# Mutating a minibinder against a Lactobacillales alpha/beta hydrolase

The target is an alpha/beta hydrolase from Lactobacillales, possibly a single domain of it.

Target sequence: MGNLEFANYIRRYHAQKDFPGVEHWVSMARHYDGIVGINDEPTKTKIDAKTGKPSRMEPEYRALLSLRNIFPRETNVLNIFGNLENGTNSDGDVTNASAKSLKYLINGRAKSYQELMIRGRGGQHSALHNNSQVTKALIRFIW

Starting binder: MAKFKSWSELVRELRKEAKKKKKPLVIAVYDEDGDISLIIIMRLKKKNDYKKYEKLKERLKKEGYTVR

Predicted complex (target, then binder):
């Protein structure tokens, strides 16, 4: 829900030329292309290693494709997500493919794109807060 | 680097670093569980960009997010 409204906000303000620059954008355990337990078999979606393009696109993801044309060229992006290492390639709610599909939406326009995967129990969807790897990455990314 | 007890402490540290480096405004978006789902750092280009920053915060609040 919020992903679509935020994309529409950027589109509206970017087109009006008075849009303030977004220097850093950090995605944290966000689903872009499906959620475990809601969408049909989201763990089967594969990601093109070069482009980030998902092999399956949920309707909500298709609605985000406009970002490919409007994402700010000055914005650095860090994408943080978890992997429980339990065979699902997910943090328990968000599959790695769903999180990684952000790349296709913004790569080719964003100034930079980096991924950080947190493995194990510390990568569980609700456990990412107060994780020292995440804290260190955020501080290094912004500065 | 420090390990923080809450996302609020993390956001406070990010804002402190931003002020030291004369960086622009930090927006932290929290989900319904109180976890951060998005962090946005905005660079001010013009004097009235602060109004646009406030509009973005208000729009995100209308979407049901906690924004600081």
């Amino acid at each position: 829900m919020g992903n679509l409204e935020f994309a529409n906000y950027i589109r509206r303000y970017h087109a009006q030329k008075d849009f303030p620059g977004v220097e850093h954008w950090v995605s944290m355990a966000r689903h872009y292309d499906g959620i475990v337990g809601i969408n049909d078999e989201p763990t089967k979606t594969k990601i093109d290693a070069k482009t980030g393009k998902p092999s399956r696109m949920e309707p909500e993801y298709r609605a985000l494709l406009s970002l490919r044309n409007i994402f700010p060229r000055e914005t650095n992006v860090l994408n943080i997500f978890g992997n429980l290492e339990n065979g699902t390639n997910s943090d328990g709610d968000v599959t790695n493919a769903s999180a990684k599909s952000l790349k296709y939406l913004i790569n080719g326009r964003a100034k930079s794109y980096q991924e950080l995967m947190i493995r194990g129990r510390g990568g569980q969807h609700s456990a990412l807060h107060n994780n020292s790897q995440v804290t260190k990455a955020l501080i290094r990314f912004i500065w | 680097m420090a390990k923080f007890k809450s996302w609020s402490e993390l956001v406070r540290e990010l804002r402190k670093e931003a002020k030291k480096k004369k960086k622009p405004l930090v927006i932290a978006v929290y989900d319904e569980d109180g976890d951060i789902s998005l962090i946005i750092i905005m660079r001010l280009k013009k004097k009235n960009d602060y109004k646009k920053y406030e509009k973005l915060k208000e729009r995100l609040k209308k979407e049901g997010y906690t924004v600081r």

All structures and changes in binding described here are computational predictions, not observations.

Variant 1. Trp7→Lys/Arg59→Lys. In the starting binder, the first parent, Trp7 of helix 1 rests against target Met28 and His129, while Arg59 of helix 2 lies near the like-charged target Arg12. The variant outperforms the parent in silico and replaces it. Lys7 keeps the His129 contact, and Lys59, though still near Arg12, packs against and hydrogen-bonds to target Tyr13. Binder Asp35 and Ile36 also engage His129, though Ile36 leaves Met28. These added contacts may explain the gain, but neither mutation can be credited alone.

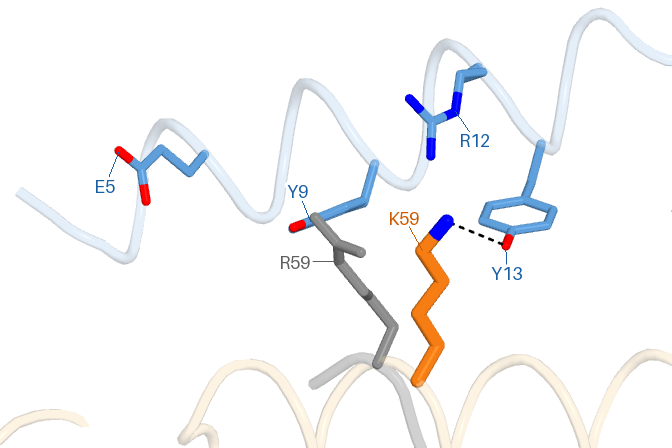
Arg59→Lys with target Glu5, Tyr9, Arg12 and Tyr13, showing the old side chain in gray, the new one in orange and the target's residues in blue. The close-ups each come from a single predicted structure, whose polar contacts are dashed; the text counts only contacts that most of the models share.

Variant 2. Ser6→Ala/Tyr65→Met. Both are loop positions: Ser6 grazes target Asn130, and Tyr65 lies against target Phe6 and hydrogen-bonds to its backbone. The calculation rates the pair about level with the parent, which stays. Ala6 remains peripheral, and Met65 shifts to target Gly2 and Glu5. The tyrosine's hydrogen bond appears dispensable, or its loss is offset.

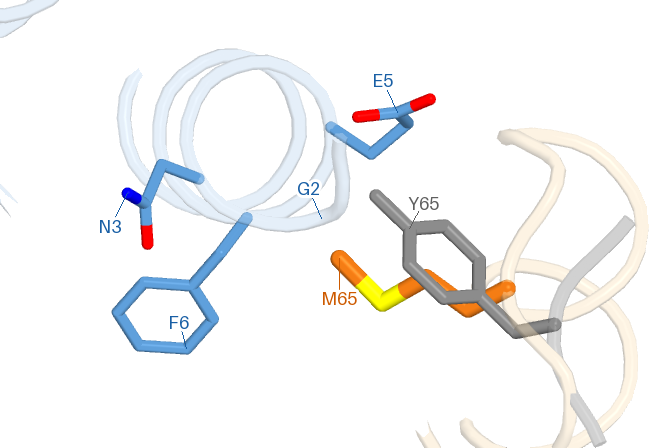
Tyr65→Met with target Gly2, Asn3, Glu5 and Phe6.

Variant 3. Asp35→Glu. This loop aspartate hydrogen-bonds to target Ser126 and touches both it and His129. No real change in stability is predicted, and Asp35 is kept. Glutamate makes the same contacts, suggesting that the site accommodates a carboxylate at either length.

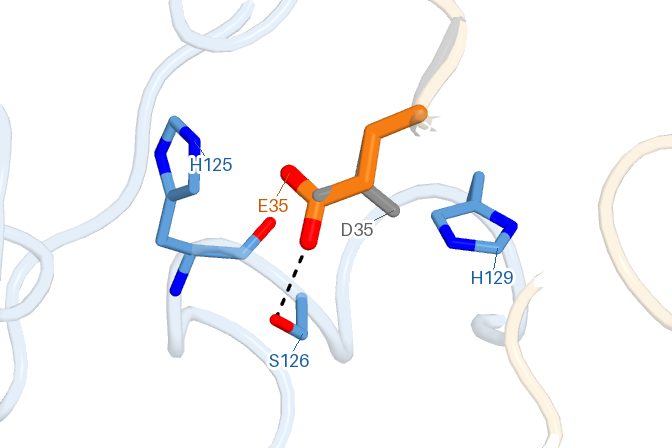
Asp35→Glu with target His125, Ser126 and His129.

Variant 4. Glu32→Lys/Leu38→Glu. Loop residue Glu32 has no persistent contact with the target, whereas Leu38, on strand 2, sits against target Phe6, Trp25 and Arg30. This variant is predicted to stabilize the complex and becomes the parent. Lys32 also stays clear of the target, but Glu38 touches Leu4 and hydrogen-bonds to Trp25 and the backbone of Glu5 and Phe6. Binder Lys55 gains a salt bridge to target Asp18. The carboxylate probably satisfies donors that leucine cannot, although its effect is not isolated.

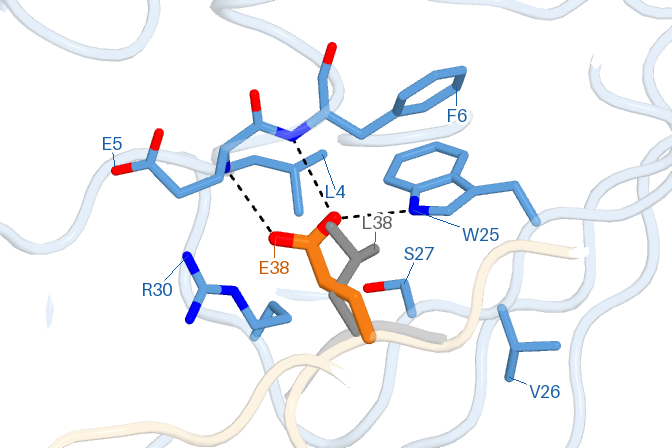
Leu38→Glu with target Leu4, Glu5, Phe6, Trp25 and Arg30.

Variant 5. Phe4→Ser/Glu38→Val. Phe4, in the binder's N-terminal loop, has no stable contact in this parent, and Glu38 makes the hydrogen bonds just described. The variant scores below the parent and is dropped. Ser4 only brushes target Asn130, while Val38 packs against Phe6 and Trp25 without hydrogen bonding. Together with variant 4, this suggests that the site prefers an acceptor to a purely hydrophobic group, despite its aromatic walls.

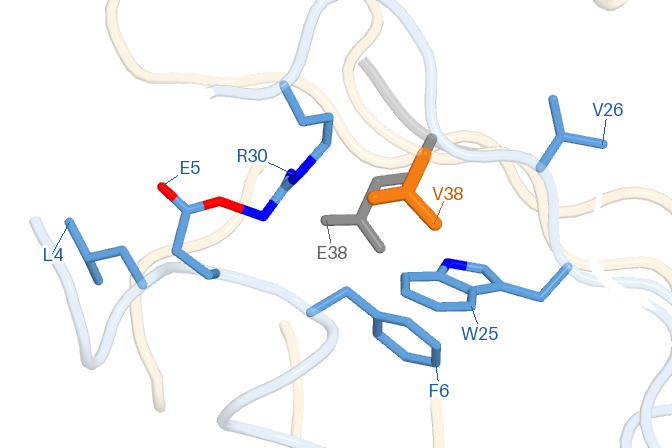
Glu38→Val with target Leu4, Glu5, Phe6, Trp25 and Arg30.

Variant 6. Leu56→Met. Leu56, on helix 2, contacts target Tyr9. The calculation favors the mutation, and it is carried forward. Met56 retains Tyr9 and also reaches target Phe6 and Pro20, while binder Glu38 gains a salt bridge to target Arg30. The longer, unbranched side chain likely fills this hydrophobic patch more completely.

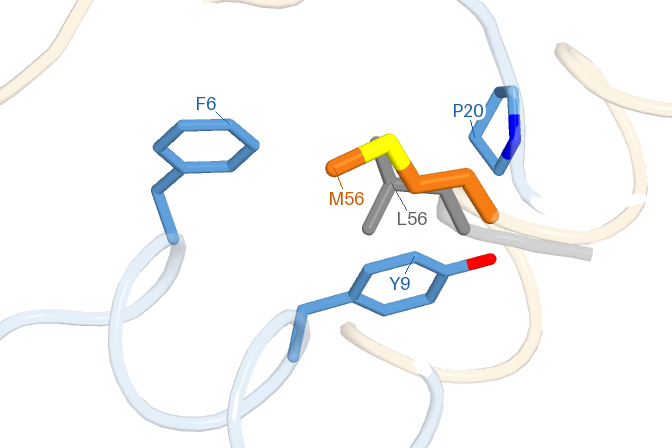
Leu56→Met with target Phe6, Tyr9 and Pro20.

Variant 7. Pro24→Lys/Met56→Ile. Pro24, on strand 1, is at the edge of target Trp143, and Met56 spans target Phe6, Tyr9 and Pro20. The result is roughly a tie in silico, so the parent stands. Lys24 forms a salt bridge with target Glu23 and lies along Ile142 and Trp143, but the shorter, branched Ile56 reaches only Tyr9. A gain at one position may cancel a loss at the other.

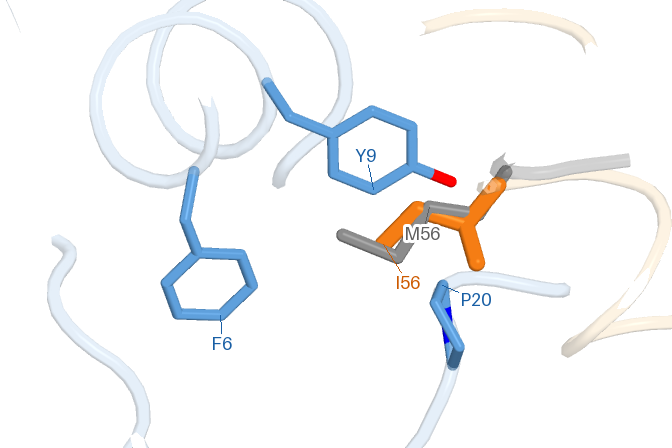
Met56→Ile with target Phe6, Tyr9 and Pro20.

Variant 8. Leu10→Ser/Met42→Tyr. Leu10 of helix 1 packs against target Thr135 and Leu138, and Met42 of strand 2 against target Pro20. The pair is predicted to destabilize the complex and is set aside. Ser10 hydrogen-bonds to Thr135 and the backbone of His129, which binder Ser8 and Glu9 now also engage. Tyr42 adds target Val22. The new polar contacts may not repay the loss of a hydrophobic side chain at position 10, though the tyrosine could also be responsible.

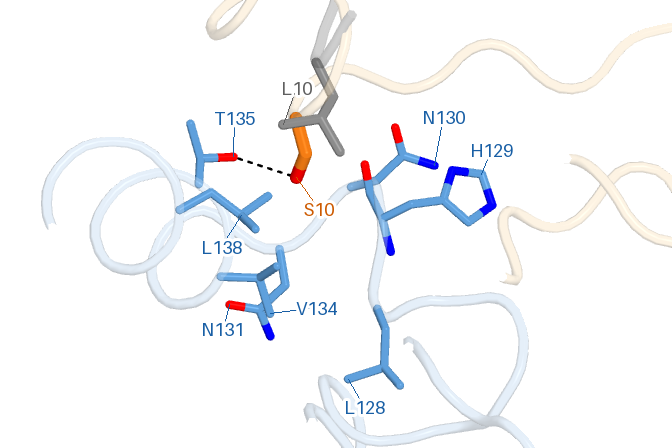
Leu10→Ser with target His129, Asn130, Thr135 and Leu138.

Variant 9. Lys7→Glu. Lys7 leans on target His129. Reversing its charge is disfavored by the calculation, so lysine remains. Glu7 finds no lasting partner, and binder Arg43 slips off target Gly21. Tryptophan and lysine both reach His129, so the penalty may reflect lost packing as well as altered charge.

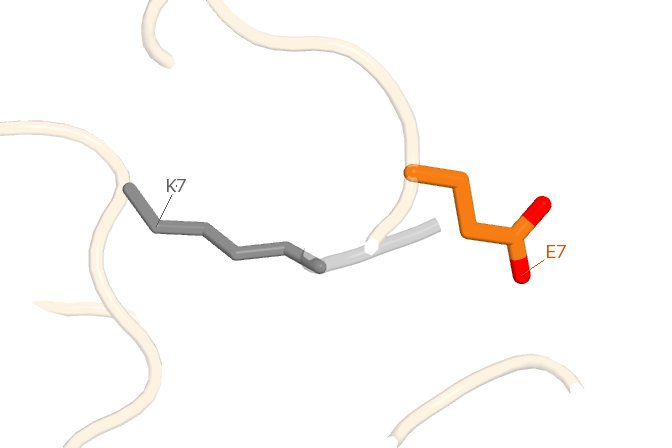
Lys7→Glu, with the old binder overlaid on the new pose and no target residue near enough to draw.

Variant 10. Ser37→Asn/Arg43→Thr. On strand 2, Ser37 pairs backbones with target Met28 and touches Arg30. Arg43 pairs backbones with target Gly21, packs against Gly21 and Glu23, and forms a salt bridge with Glu74. The variant underperforms in silico and is not kept. Asn37 adds a hydrogen bond to Arg30, but binder Glu38 loses its salt bridge there. Thr43 is left with a hydrogen bond to Glu23. Disruption at either end of the strand could account for the decline.

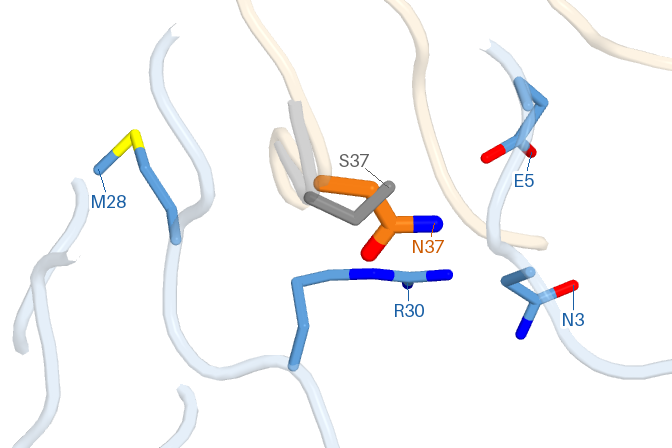
Ser37→Asn with target Asn3, Glu5, Met28 and Arg30.

Variant 11. Glu38→Asp/Leu60→Ile. Glu38 bonds to target Trp25, Arg30 and the Glu5–Phe6 backbone, though it sits near Glu5's negative charge. Leu60, on helix 2, covers target Glu5 and Tyr9. The variant scores about the same as the parent, which is retained. Asp38 keeps the Trp25 hydrogen bond and rests on Phe6, while Ile60 hardly reaches Tyr9. New salt bridges, from binder Asp31 to target Arg30 and binder Arg43 to target Glu23, may compensate for the lost contacts.

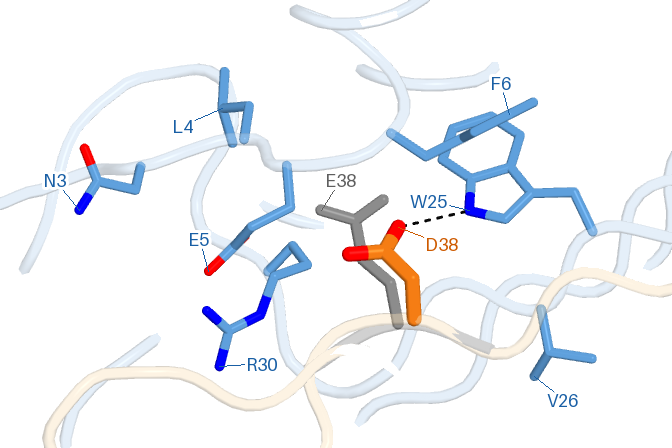
Glu38→Asp with target Glu5, Phe6, Trp25 and Arg30.

Variant 12. Lys23→Leu/Arg43→Leu. Loop residue Lys23 skims target Glu23, and Arg43 engages target Gly21, Glu23 and Glu74. The calculation strongly disfavors the pair, and the parent is unchanged. Both leucines lie against Glu23. Leu43 keeps the backbone bond to Gly21, but the Glu74 salt bridge disappears, as does that between binder Glu38 and target Arg30. Replacing positive charges with hydrocarbon beside an acidic patch plausibly leaves its carboxylates shielded from water and unpaired.

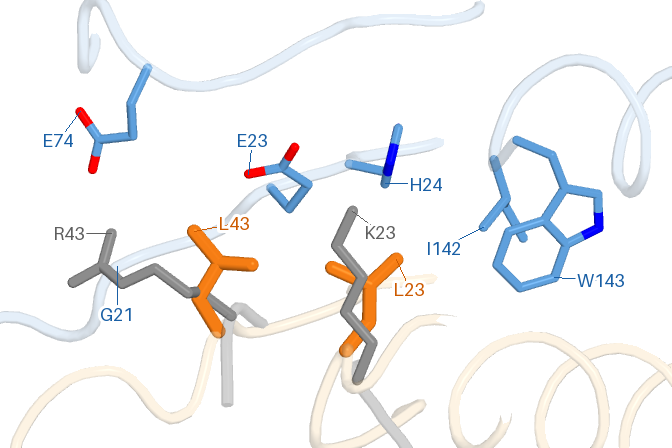
Arg43→Leu and Lys23→Leu with target Gly21, Glu23, His24 and Glu74.

Variant 13. Ile41→Ser/Arg43→Ser. Ile41, on strand 2, pairs backbones with target Glu23 and His24 and packs against His24 and Ile142; Arg43 again contacts Gly21, Glu23 and Glu74. The modelled complex is destabilized, and neither mutation is adopted. Ser41 preserves the pairing and adds hydrogen bonds to His24 but loses Ile142, while Ser43 only hydrogen-bonds to Glu23. Lost hydrophobic packing and lost charge may both contribute.

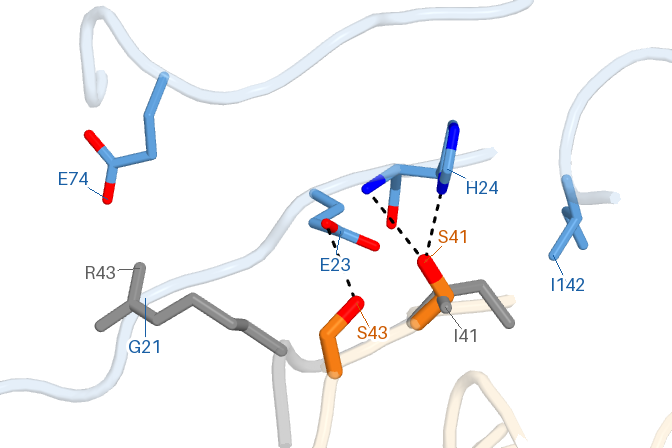
Ile41→Ser and Arg43→Ser with target Gly21, Glu23, His24, Glu74 and Ile142.

Variant 14. Lys3→Gly. Lys3, in the N-terminal loop, holds no consistent contact with the target. The calculation is essentially indifferent, and the parent stays. Gly3 makes only glancing contact with target Asn130, so this position seems to contribute little.

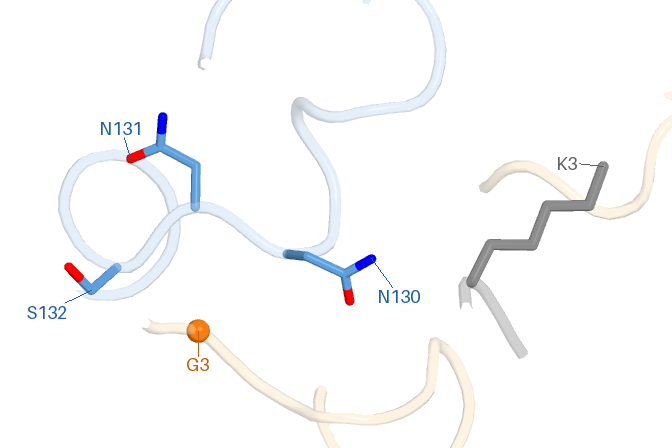
Lys3→Gly with target Asn130, Asn131 and Ser132, the old binder overlaid on the new pose.

Variant 15. Leu10→Ile/Pro24→Lys. Leu10 sits against target Thr135 and Leu138, and Pro24 scarcely meets target Trp143. The variant scores above the parent and takes its place. Ile10 moves to target His129, while binder Glu13 picks up Thr135 and binder Leu14 picks up Ile142. Lys24 again pairs its charge with target Glu23 and lays its aliphatic stem along Ile142 and Trp143, although binder Arg43 loses Gly21. A benefit from Lys24 would fit variant 7, where Ile56 may have masked it, but the repacking of helix 1 could matter too.

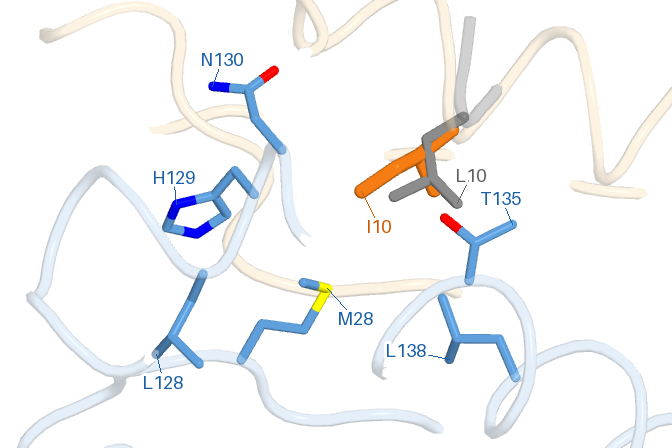
Leu10→Ile with target Met28, His129, Thr135 and Leu138.

Variant 16. Ile41→Val. Ile41 pairs with the backbone of target Glu23 and His24 and contacts His24 and Ile142. Predicted stability is about unchanged, so isoleucine stays. Val41 preserves all these interactions, although binder Leu14 loses target Leu138. A smaller branched hydrophobic residue apparently suffices.

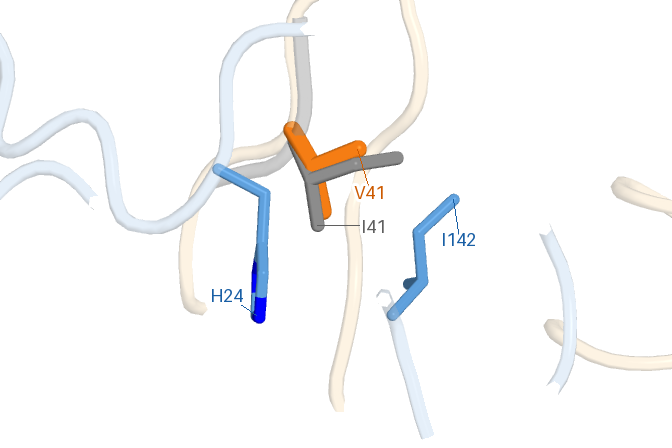
Ile41→Val with target His24 and Ile142.

The best design is variant 15, which far outperforms the starting binder in silico and has a confidently predicted interface. It carries Trp7→Lys/Leu10→Ile/Pro24→Lys/Glu32→Lys/Leu38→Glu/Leu56→Met/Arg59→Lys.

Final binder: MAKFKSKSEIVRELRKEAKKKKKKLVIAVYDKDGDISEIIIMRLKKKNDYKKYEKMKEKLKKEGYTVR

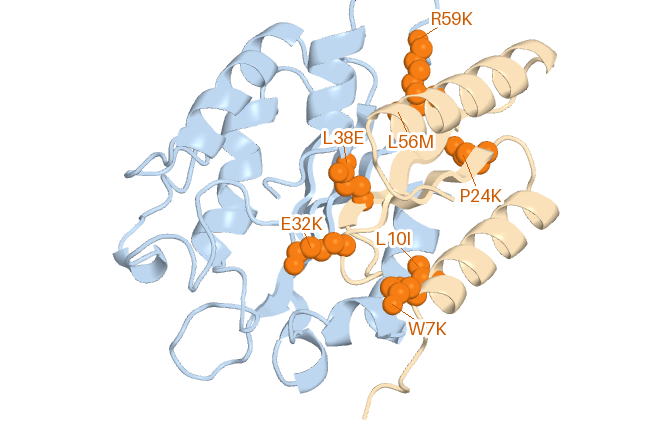
The final complex, with the target in pale blue, the binder in pale orange and side chains that differ from the start as orange spheres.

The predictions favor a binder strand that pairs with the target's Glu23–Met28 strand through positions 37, 39 and 41, flanked by helices. Along that strand, they favor isoleucine or valine at 41, against target His24 and Ile142, and a carboxylate at 38, near target Trp25 and the Glu5–Phe6 backbone. On helix 2, the clearest single gain is methionine at 56, long enough to span target Phe6, Tyr9 and Pro20. Helix 1 covers target His129, Thr135, Leu138, Ile142 and Trp143, and fares better with a branched hydrophobic residue at 10.

Near target Glu23, the calculations lean toward long, positive side chains, namely Lys24 and Arg43. Every variant replacing Arg43 scores lower, although each carries another mutation and the arginine's salt bridge to Glu74 is not among the final contacts. The predictions argue against glutamate at 7 and, less conclusively because the mutations come in pairs, against serine at 10 or 41, valine at 38, and above all leucines at 23 and 43 beside the target's acidic patch.